# Engineering a nanobody against an addiction module antitoxin

The target was an addiction module antitoxin from Hyphomicrobiales.

Target sequence: MVKISELEKYDAADVLETPEDRASYLSAALEDGNPVIIRKALQAVARSIGMKAVAEAAEVSRESLYRSLGEKGNPEFSTVLKVMKAMGIGLAAIPISAEQAPSEAA

Starting nanobody, numbered sequentially along the chain: EVQLVESGGGLVQPGRSLTLSCAASGFTFVVAAMGWYRQAPGKQRELVAAIAFRKTKYADSVKGRFTISRDNAKNSIYLQMNSLRPEDTALYYCAALDLSERDFYWGQGTQVTVSS

Computed backbone of the complex, before any changes:
């Protein structure tokens, strides 16, 4: 566990203690929309649960999971879905066009 | 380029309040861990308060008096400092850990002086 006096040692996995926190964190990354940020959020959630446990539940090797979610990873969407399911997180679509009057002033 | 710009420092009397602000740019704010450090003359720099996602933490010396907050729309964090004491006198730094790249950044600091 990272101590408050050591911000530079902070690990996102250490603040993702409940299923709700994990889902909310990933949702925030998804709202950002950058695939790199989303992949790193997935990695943080997986580490908060345990990479071994997630890999076993997703039926992939630990090495494959580390590579898929690592710095240079570009996981296939099927891998993302398997990993999210293994972590107890569902994927849902939310409409963005239903409530939009003119979506931009310009 | 990453920038952290602190503001709000100044000279205040003991018992009064002050709010520090830090505007951030150049990294993905939503995944960053951010905080306030302070350094008094002759002392080591210490973490005062931190915020990451929905979790906050405080140094014991400031609990109940200081509050860190975050405004994602403005890419900013704040430190509300109540019941200020002379011991709170220090140069206060905004700091950010970009969790996506694990890069650590400092601001230039804003001076808070608490004296009669």
């Amino acid at each position: 566990m990272v101590k408050i006096s050591e911000l530079e040692k902070y690990d996102a996995a250490d603040v993702l203690e409940t299923p709700e926190d994990r889902a909310s964190y990933l949702s925030a990354a998804l709202e950002d929309g950058n695939p790199v940020i989303i992949r790193k959020a997935l990695q943080a959630v997986a580490r908060s649960i345990g990479m071994k446990a997630v890999a076993e539940a997703a039926e992939v090797s630990r090495e494959s999971l580390y590579r898929s979610l690592g710095e240079k990873g570009n996981p296939e969407f099927s891998t993302v879905l398997k990993v999210m399911k293994a972590m107890g997180i569902g994927l849902a679509a939310i409409p963005i066009s239903a409530e939009q009057a003119p979506s931009e002033a310009a | 380029e990453v920038q952290l710009v602190e503001s709000g420092g100044g000279l205040v009397q003991p018992g009064r309040s002050l709010t520090l602000s830090c505007a951030a740019s150049g990294f993905t704010f939503v995944v960053a861990a951010m905080g306030w450090y302070r350094q008094a003359p002759g002392k080591q720099r210490e973490l005062v308060a931190a915020i990451a996602f929905r979790k906050t933490k405080y140094a014991d010396s400031v609990k109940g008096r200081f509050t860190i907050s975050r405004d994602n729309a403005k890419n900013s964090i704040y430190l509300q400092m109540n019941s200020l004491r002379p011991e709170d006198t220090a140069l206060y730094y905004c700091a950010a850990l970009d969790l996506s790249e694990r890069d650590f950044y400092w601001g230039q600091g804003t001076q808070v002086t608490v004296s009669s």

All structures and outcomes were computed rather than measured, with a model's score standing in for binding.

## The three binding loops

The first candidate carried L99P in the binder's CDR3, where the leucine lay against target Y10 and A12. It was about level with the start by the score, and the edit was not kept. The proline only grazed target K40. The contacts did not explain why giving up the leucine's packing cost so little.

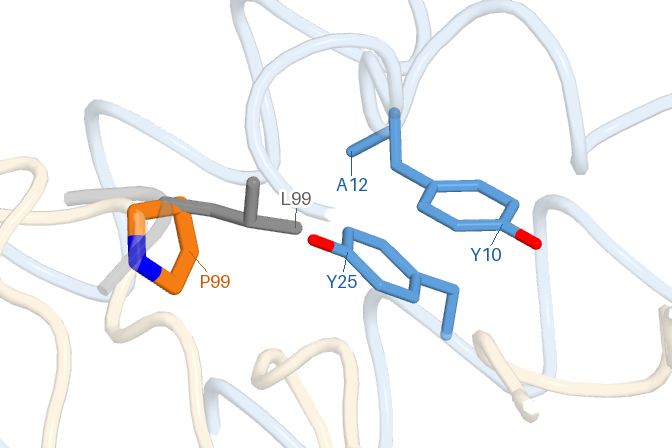
The L99P edit beside target Y10, A12 and Y25, with the old side chain in gray, the new one in orange and the target's residues in blue. Dashes in these pictures mark polar contacts in a single prediction; only those that persist from model to model count as bonds in the text.

In CDR1, V30H replaced a valine that made only glancing contact with target A28. This candidate was superior by the score and became the best design so far. The histidine formed a hydrogen bond to target S24, while binder V31, R54 and E101 gained packing against target A28, T18 and I37, respectively. A longer, polar side chain probably suited the position because it could engage a hydroxyl group that valine could not.

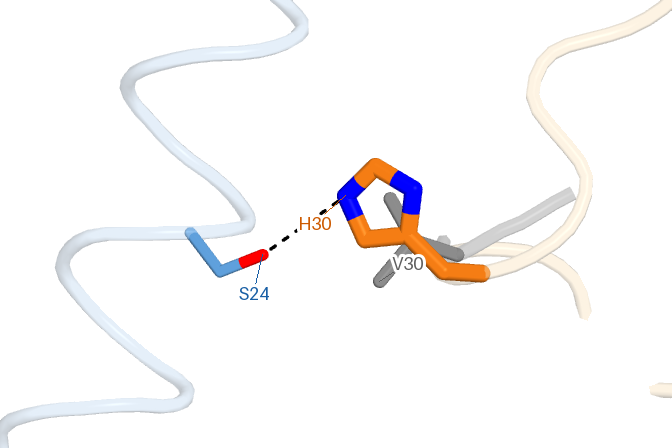
V30H beside target S24, with the old binder laid onto the new pose.

M34L+L97A+R102K combined one CDR1 edit with two in CDR3. Binder M34 had brushed target L7, binder L97 had rested on target L7 and E8, and binder R102 had hydrogen-bonded to the target backbone at E8 and Y10. The combination was far inferior by the score. The nanobody shifted, leaving the alanine against target L7 and Y10 and the lysine without a lasting partner. Lysine preserved the charge but lacked arginine's branched array of hydrogen-bond donors, which may have contributed alongside the other edits.

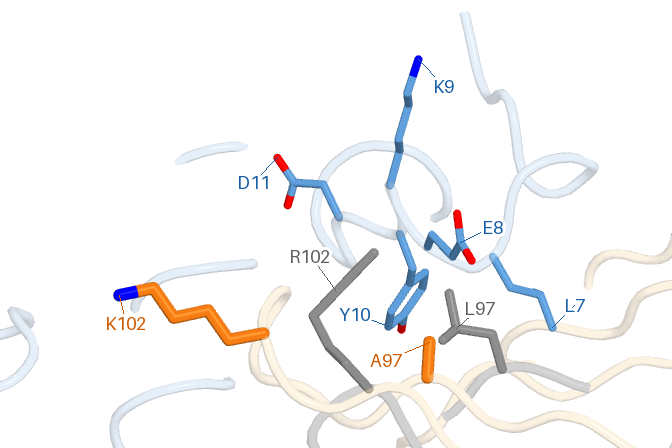
L97A and R102K with the target stretch from L7 to D11.

The next edit, I51L, altered a CDR2 residue that scarcely reached target Y10. By the score it was far inferior to the V30H design, and the complex could not be modelled reliably. So little direct contact could not account for the loss. The β-branched isoleucine may instead have supported the shape of CDR2.

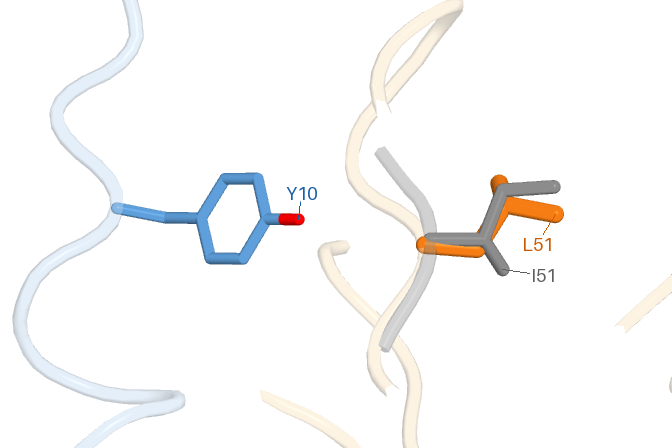
I51L near target Y10, with the variant laid onto the earlier design's pose.

## CDR3 and its neighbours

E101T removed a CDR3 glutamate that packed against target I37 and formed a salt bridge with target K40. The result was superior by the score, making V30H+E101T the best design so far. The threonine itself only skimmed target I37, and binder V31 lost contact with target A28. However, binder L99 and S100 now both lay against target Y25, with L99 adding a backbone hydrogen bond to it. The shorter side chain apparently let the loop settle onto the tyrosine, outweighing the lost salt bridge.

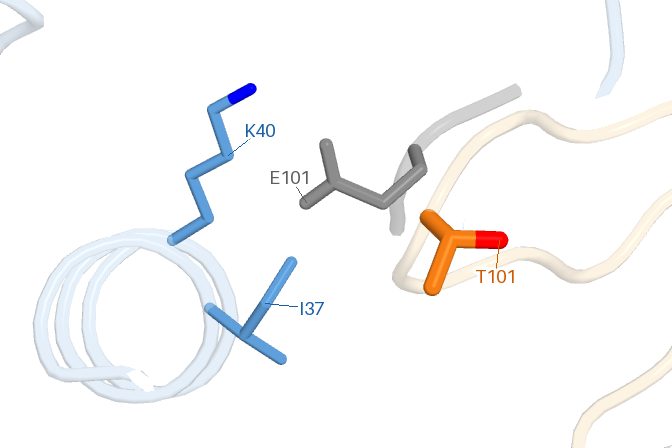
E101T with target I37 and K40.

In M34W+L97V+L99Q, the methionine being replaced had grazed target L7. Binder L97 had covered target L7 and E8, and binder L99 had contacted target Y10, A12 and Y25. This candidate proved far inferior by the score. The valine retained only target L7 and the glutamine only target A12, while the tryptophan hardly reached the target. Thinner nonpolar packing was a plausible cause, although the bulky tryptophan could also have disturbed the nanobody's core.

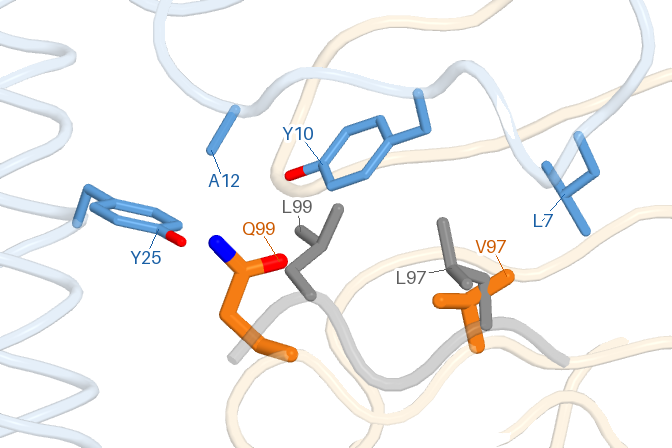
L99Q and L97V with target L7, Y10, A12 and Y25, the old binder laid onto the new pose.

T28V+A96Y+T101W changed one CDR1 and two CDR3 residues that lightly touched target A28, L7 and I37, respectively. The score placed it far below the best design so far. In a shifted pose, the valine met target A28, the tyrosine found no stable partner, and the tryptophan covered target Y10, D11 and A12 and hydrogen-bonded to target Y25. Binder H30 and K55 lost hydrogen bonds, suggesting that the new contacts came at the expense of the existing fit.

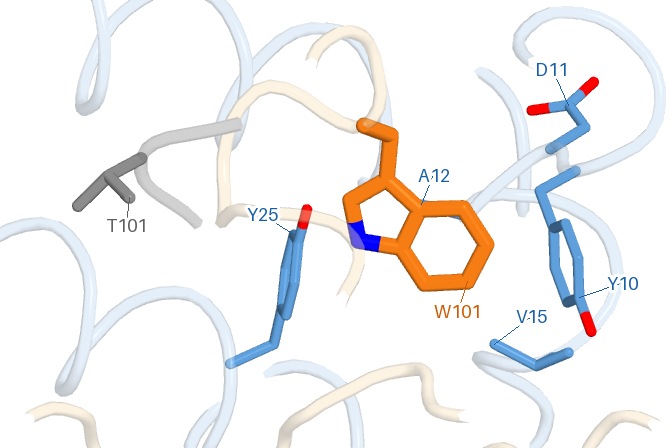
T101W with target Y10, D11, A12, V15 and Y25, the old binder laid onto the new pose.

Next came F53V+S100Y+F104K. In CDR2, binder F53 had nestled among target V15, L16, D21 and Y25. In CDR3, S100 had touched target Y25, and F104 had lain on target L7 and E8. The candidate was inferior by a wide margin. The nanobody moved, bringing the valine to target Y25 and A28, the tyrosine to target K40, Q43, R47 and E71, and the lysine to target Y10. Removing both phenyl rings may have released the original pose, but the edits' effects could not be separated here.

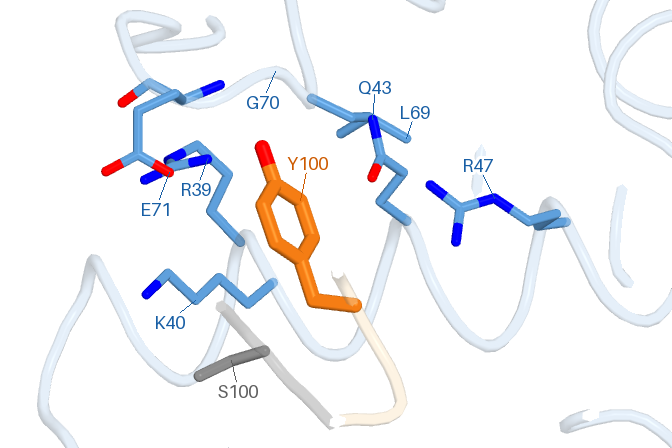
S100Y with target K40, Q43, R47 and E71, the old binder laid onto the new pose.

R102E reversed the charge of the CDR3 arginine that bonded to the target backbone at E8 and Y10. This single edit was far inferior by the score. The glutamate formed a salt bridge with target K40 instead, and binder K55 lost its bond to the backbone of target D14. A carboxylate cannot donate hydrogen bonds to backbone carbonyls, and the new ion pair seemed a poor substitute.

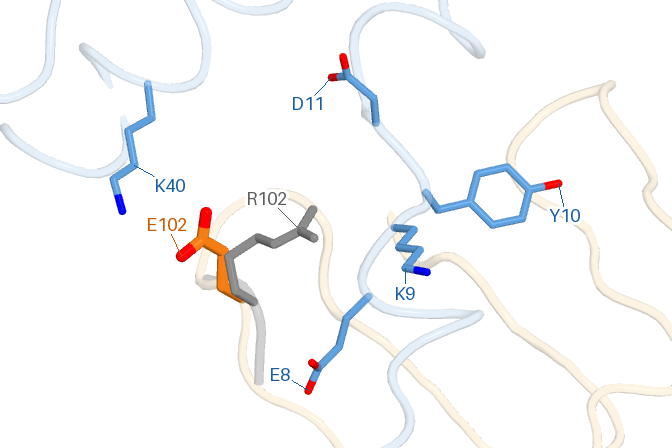
R102E with target E8, K9, Y10, D11 and K40.

M34I+L97Y+F104R centred on target L7, which binder M34 brushed and which binder L97 and F104 covered together with target E8. The outcome was far inferior by the score, with no dependable pose from which to read contacts. Added bulk and charge may have been hard to accommodate around the target's leucine, though no one edit could be blamed.

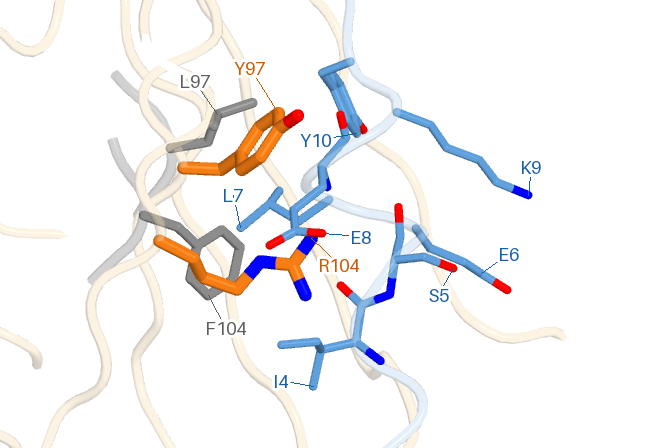
F104R and L97Y along target I4 to Y10, with the variant laid onto the earlier design's pose.

## The surface around target Y10, V15 and Y25

F53L exchanged the CDR2 ring lying against target V15, L16, D21 and Y25 for a smaller aliphatic group. Compared with V30H+E101T, it was far inferior by the score. The leucine reached only target L16 and D21, and the hydrogen bond from binder H30 to target S24 disappeared. Hydrophobicity alone appeared insufficient, probably because spanning this patch took a broad, flat side chain.

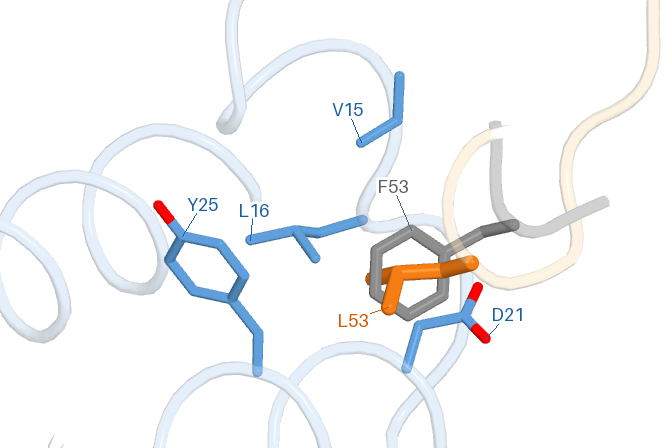
F53L among target V15, L16, D21 and Y25.

F53T+K57R+T101D replaced the same ring, along with a CDR2 lysine paired with target E6 and the CDR3 threonine that skimmed target I37. By the score this candidate was far inferior, and its placement on the target was uncertain. Loss of the ring was a likely contributor, with unknown shares from the other edits.

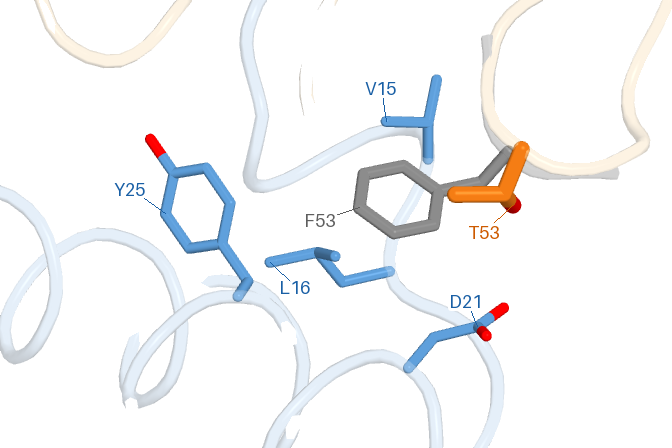
F53T with target V15, L16, D21 and Y25, the variant laid onto the earlier design's pose.

L99Y enlarged the CDR3 leucine that contacted target Y10, A12 and Y25 and bonded through its backbone to the last of these. It was far inferior to the best design so far. The tyrosine kept packing against target A12 and Y25 but lost target Y10 and the hydrogen bond, and binder S100 left target Y25. The larger ring may have unseated the loop. Proline had been tolerated here before E101T, so the position perhaps became demanding only once CDR3 lay against target Y25.

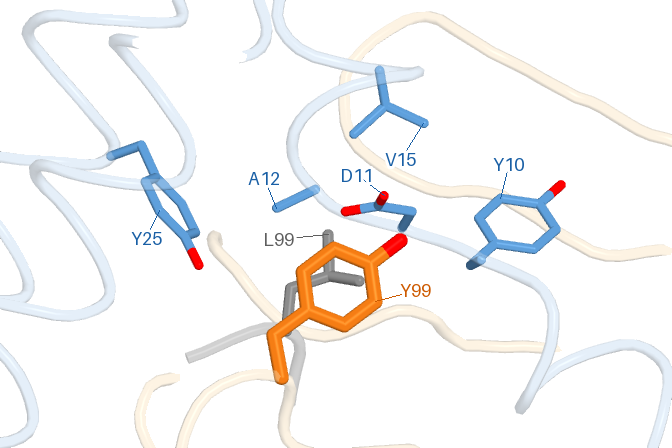
L99Y with target Y10, D11, A12, V15 and Y25.

With F53H, a smaller, polar ring took the place of the phenylalanine among target V15, L16, D21 and Y25. The score showed a large decline. The histidine packed against target D21 and hydrogen-bonded to it but gave up the rest of the patch. That polar bond apparently could not repay the lost nonpolar contact.

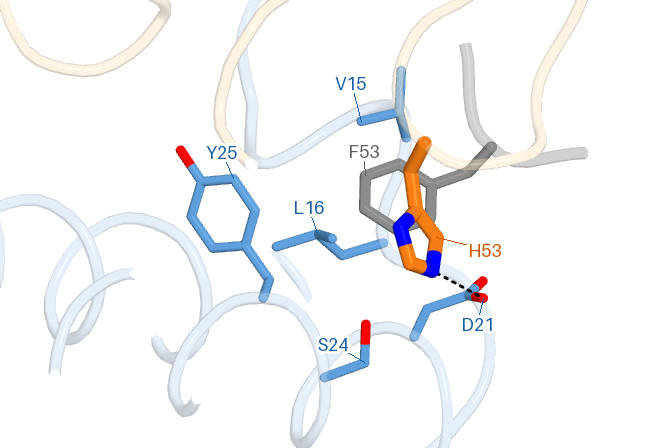
F53H with target V15, L16, D21, S24 and Y25.

R102V put a short hydrophobic residue where arginine had bonded to the target backbone at E8 and Y10. This candidate was also far inferior by the score. The valine made no persistent contact, and binder H30 and K55 lost hydrogen bonds. Together with the glutamate and lysine variants, this pointed to a need for arginine's reach and hydrogen-bonding geometry.

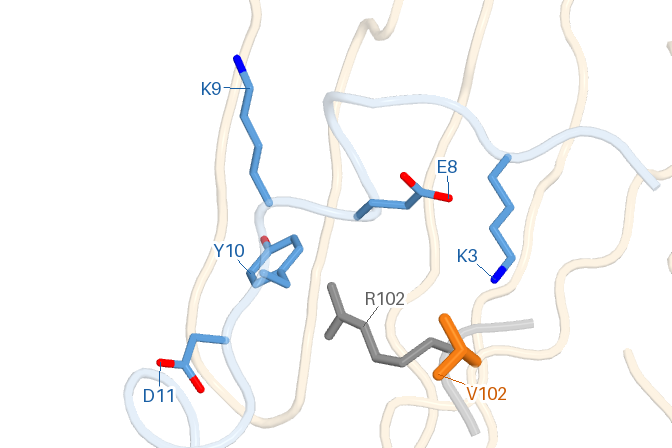
R102V with target K3, E8, K9, Y10 and D11.

F53Y added a hydroxyl to the ring that rested on target V15, L16, D21 and Y25. It was inferior by the score, though less severely than the other replacements at this position. The tyrosine retained all of those partners, so the contacts did not explain the decline. Its shape probably preserved the fit, while partly burying the hydroxyl may have carried a cost.

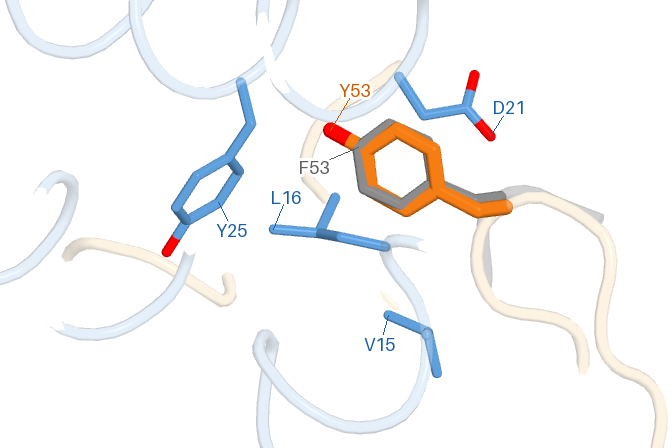
F53Y among target V15, L16, D21 and Y25.

## CDR2 together with CDR3

R54S+K55R+L97D altered two charged CDR2 residues and a CDR3 leucine. Binder R54 had formed a salt bridge with target D21. Binder K55 had paired with target E17, lain against target V15 and bonded to the backbone of target D14, while binder L97 had covered target L7 and E8. The candidate was far inferior by the score and gave no trustworthy pose. An aspartate beside the target's leucine and glutamate was plausibly unfavorable, but the CDR2 edits may have mattered too.

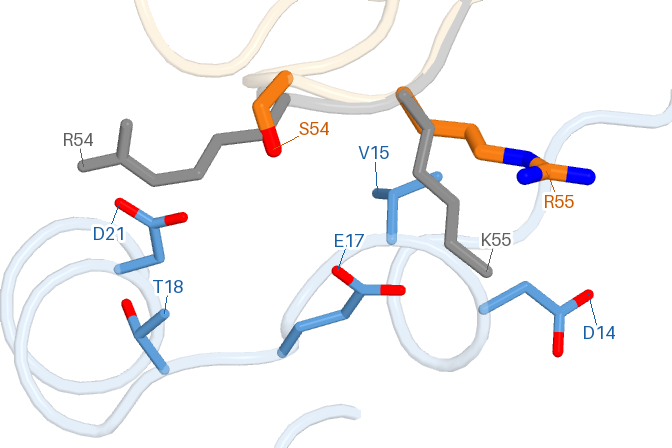
K55R and R54S with target D14, V15, E17, T18 and D21, the variant laid onto the earlier design's pose.

F53T was then tested alone, removing the ring from target V15, L16, D21 and Y25. By the score, it was far inferior. The threonine touched only target Y25, and as the nanobody shifted, binder H30 and Y37 lost hydrogen bonds and binder R54 lost its salt bridge. The phenylalanine thus seemed to help position the wider interface.

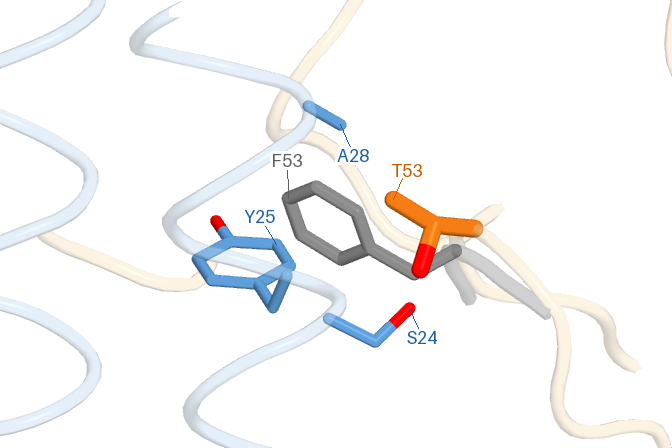
F53T with target S24, Y25 and A28, the old binder laid onto the new pose.

R54Q+K57H+S100L replaced the CDR2 residues that formed salt bridges with target D21 and E6, respectively, and the CDR3 serine that touched target Y25. This candidate was superior by the score, and all three edits were kept. The leucine spread across target Y25, A28, A29 and I37, and the histidine packed against target I4 and hydrogen-bonded to its backbone. The glutamine only grazed target D21, and binder K55 lost its bond to target D14. The new contacts probably outweighed the lost ion pairs, although no edit could be credited individually.

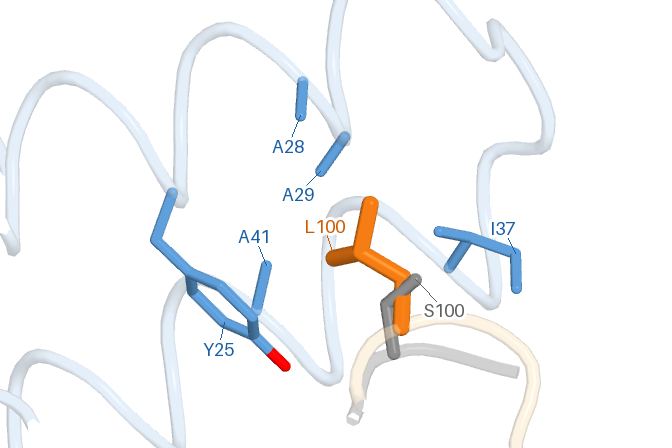
S100L with target Y25, A28, A29, I37 and A41.

## The interface as a whole

The best design overall carried V30H+R54Q+K57H+S100L+E101T. It was far superior to the start by the score, and its interface was predicted with confidence.

Final sequence: EVQLVESGGGLVQPGRSLTLSCAASGFTFHVAAMGWYRQAPGKQRELVAAIAFQKTHYADSVKGRFTISRDNAKNSIYLQMNSLRPEDTALYYCAALDLLTRDFYWGQGTQVTVSS

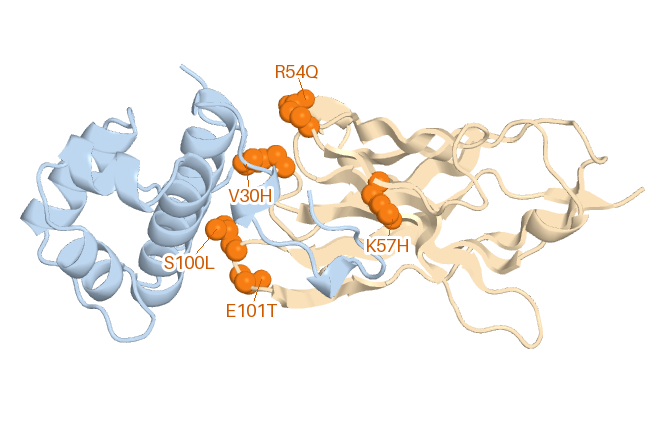
The whole final complex, with the target in pale blue, the binder in pale orange and the side chains that differ from the start as orange spheres.

The predictions favored a binder that covered the target's nonpolar patches and hydrogen-bonded to its exposed backbone. The clearest preferences were for phenylalanine at binder position 53, spanning target V15, L16, D21 and Y25, and arginine at 102, reaching the backbone of target E8 and Y10. Threonine was favored over glutamate at 101, and in that setting leucine was favored over tyrosine at 99. Histidine was preferred to valine at 30, although its bond to target S24 was not among the final model's main contacts.

Evidence from combined edits was less direct. It supported hydrophobic binder residues L97 and F104 over target L7 and E8, leucine at 100 against the helical surface around target A28 and I37, and histidine at 57 beside target I4. Binder K55 retained a salt bridge with target E17, and the unedited framework residues Y37 and L47 lay along target I4 to L7.

The predictions argued against smaller or more polar side chains at binder position 53, replacement of R102, and even the conservative I51L. They also disfavored combinations that gained contacts by displacing the nanobody, and favored added packing that left its central contacts in place.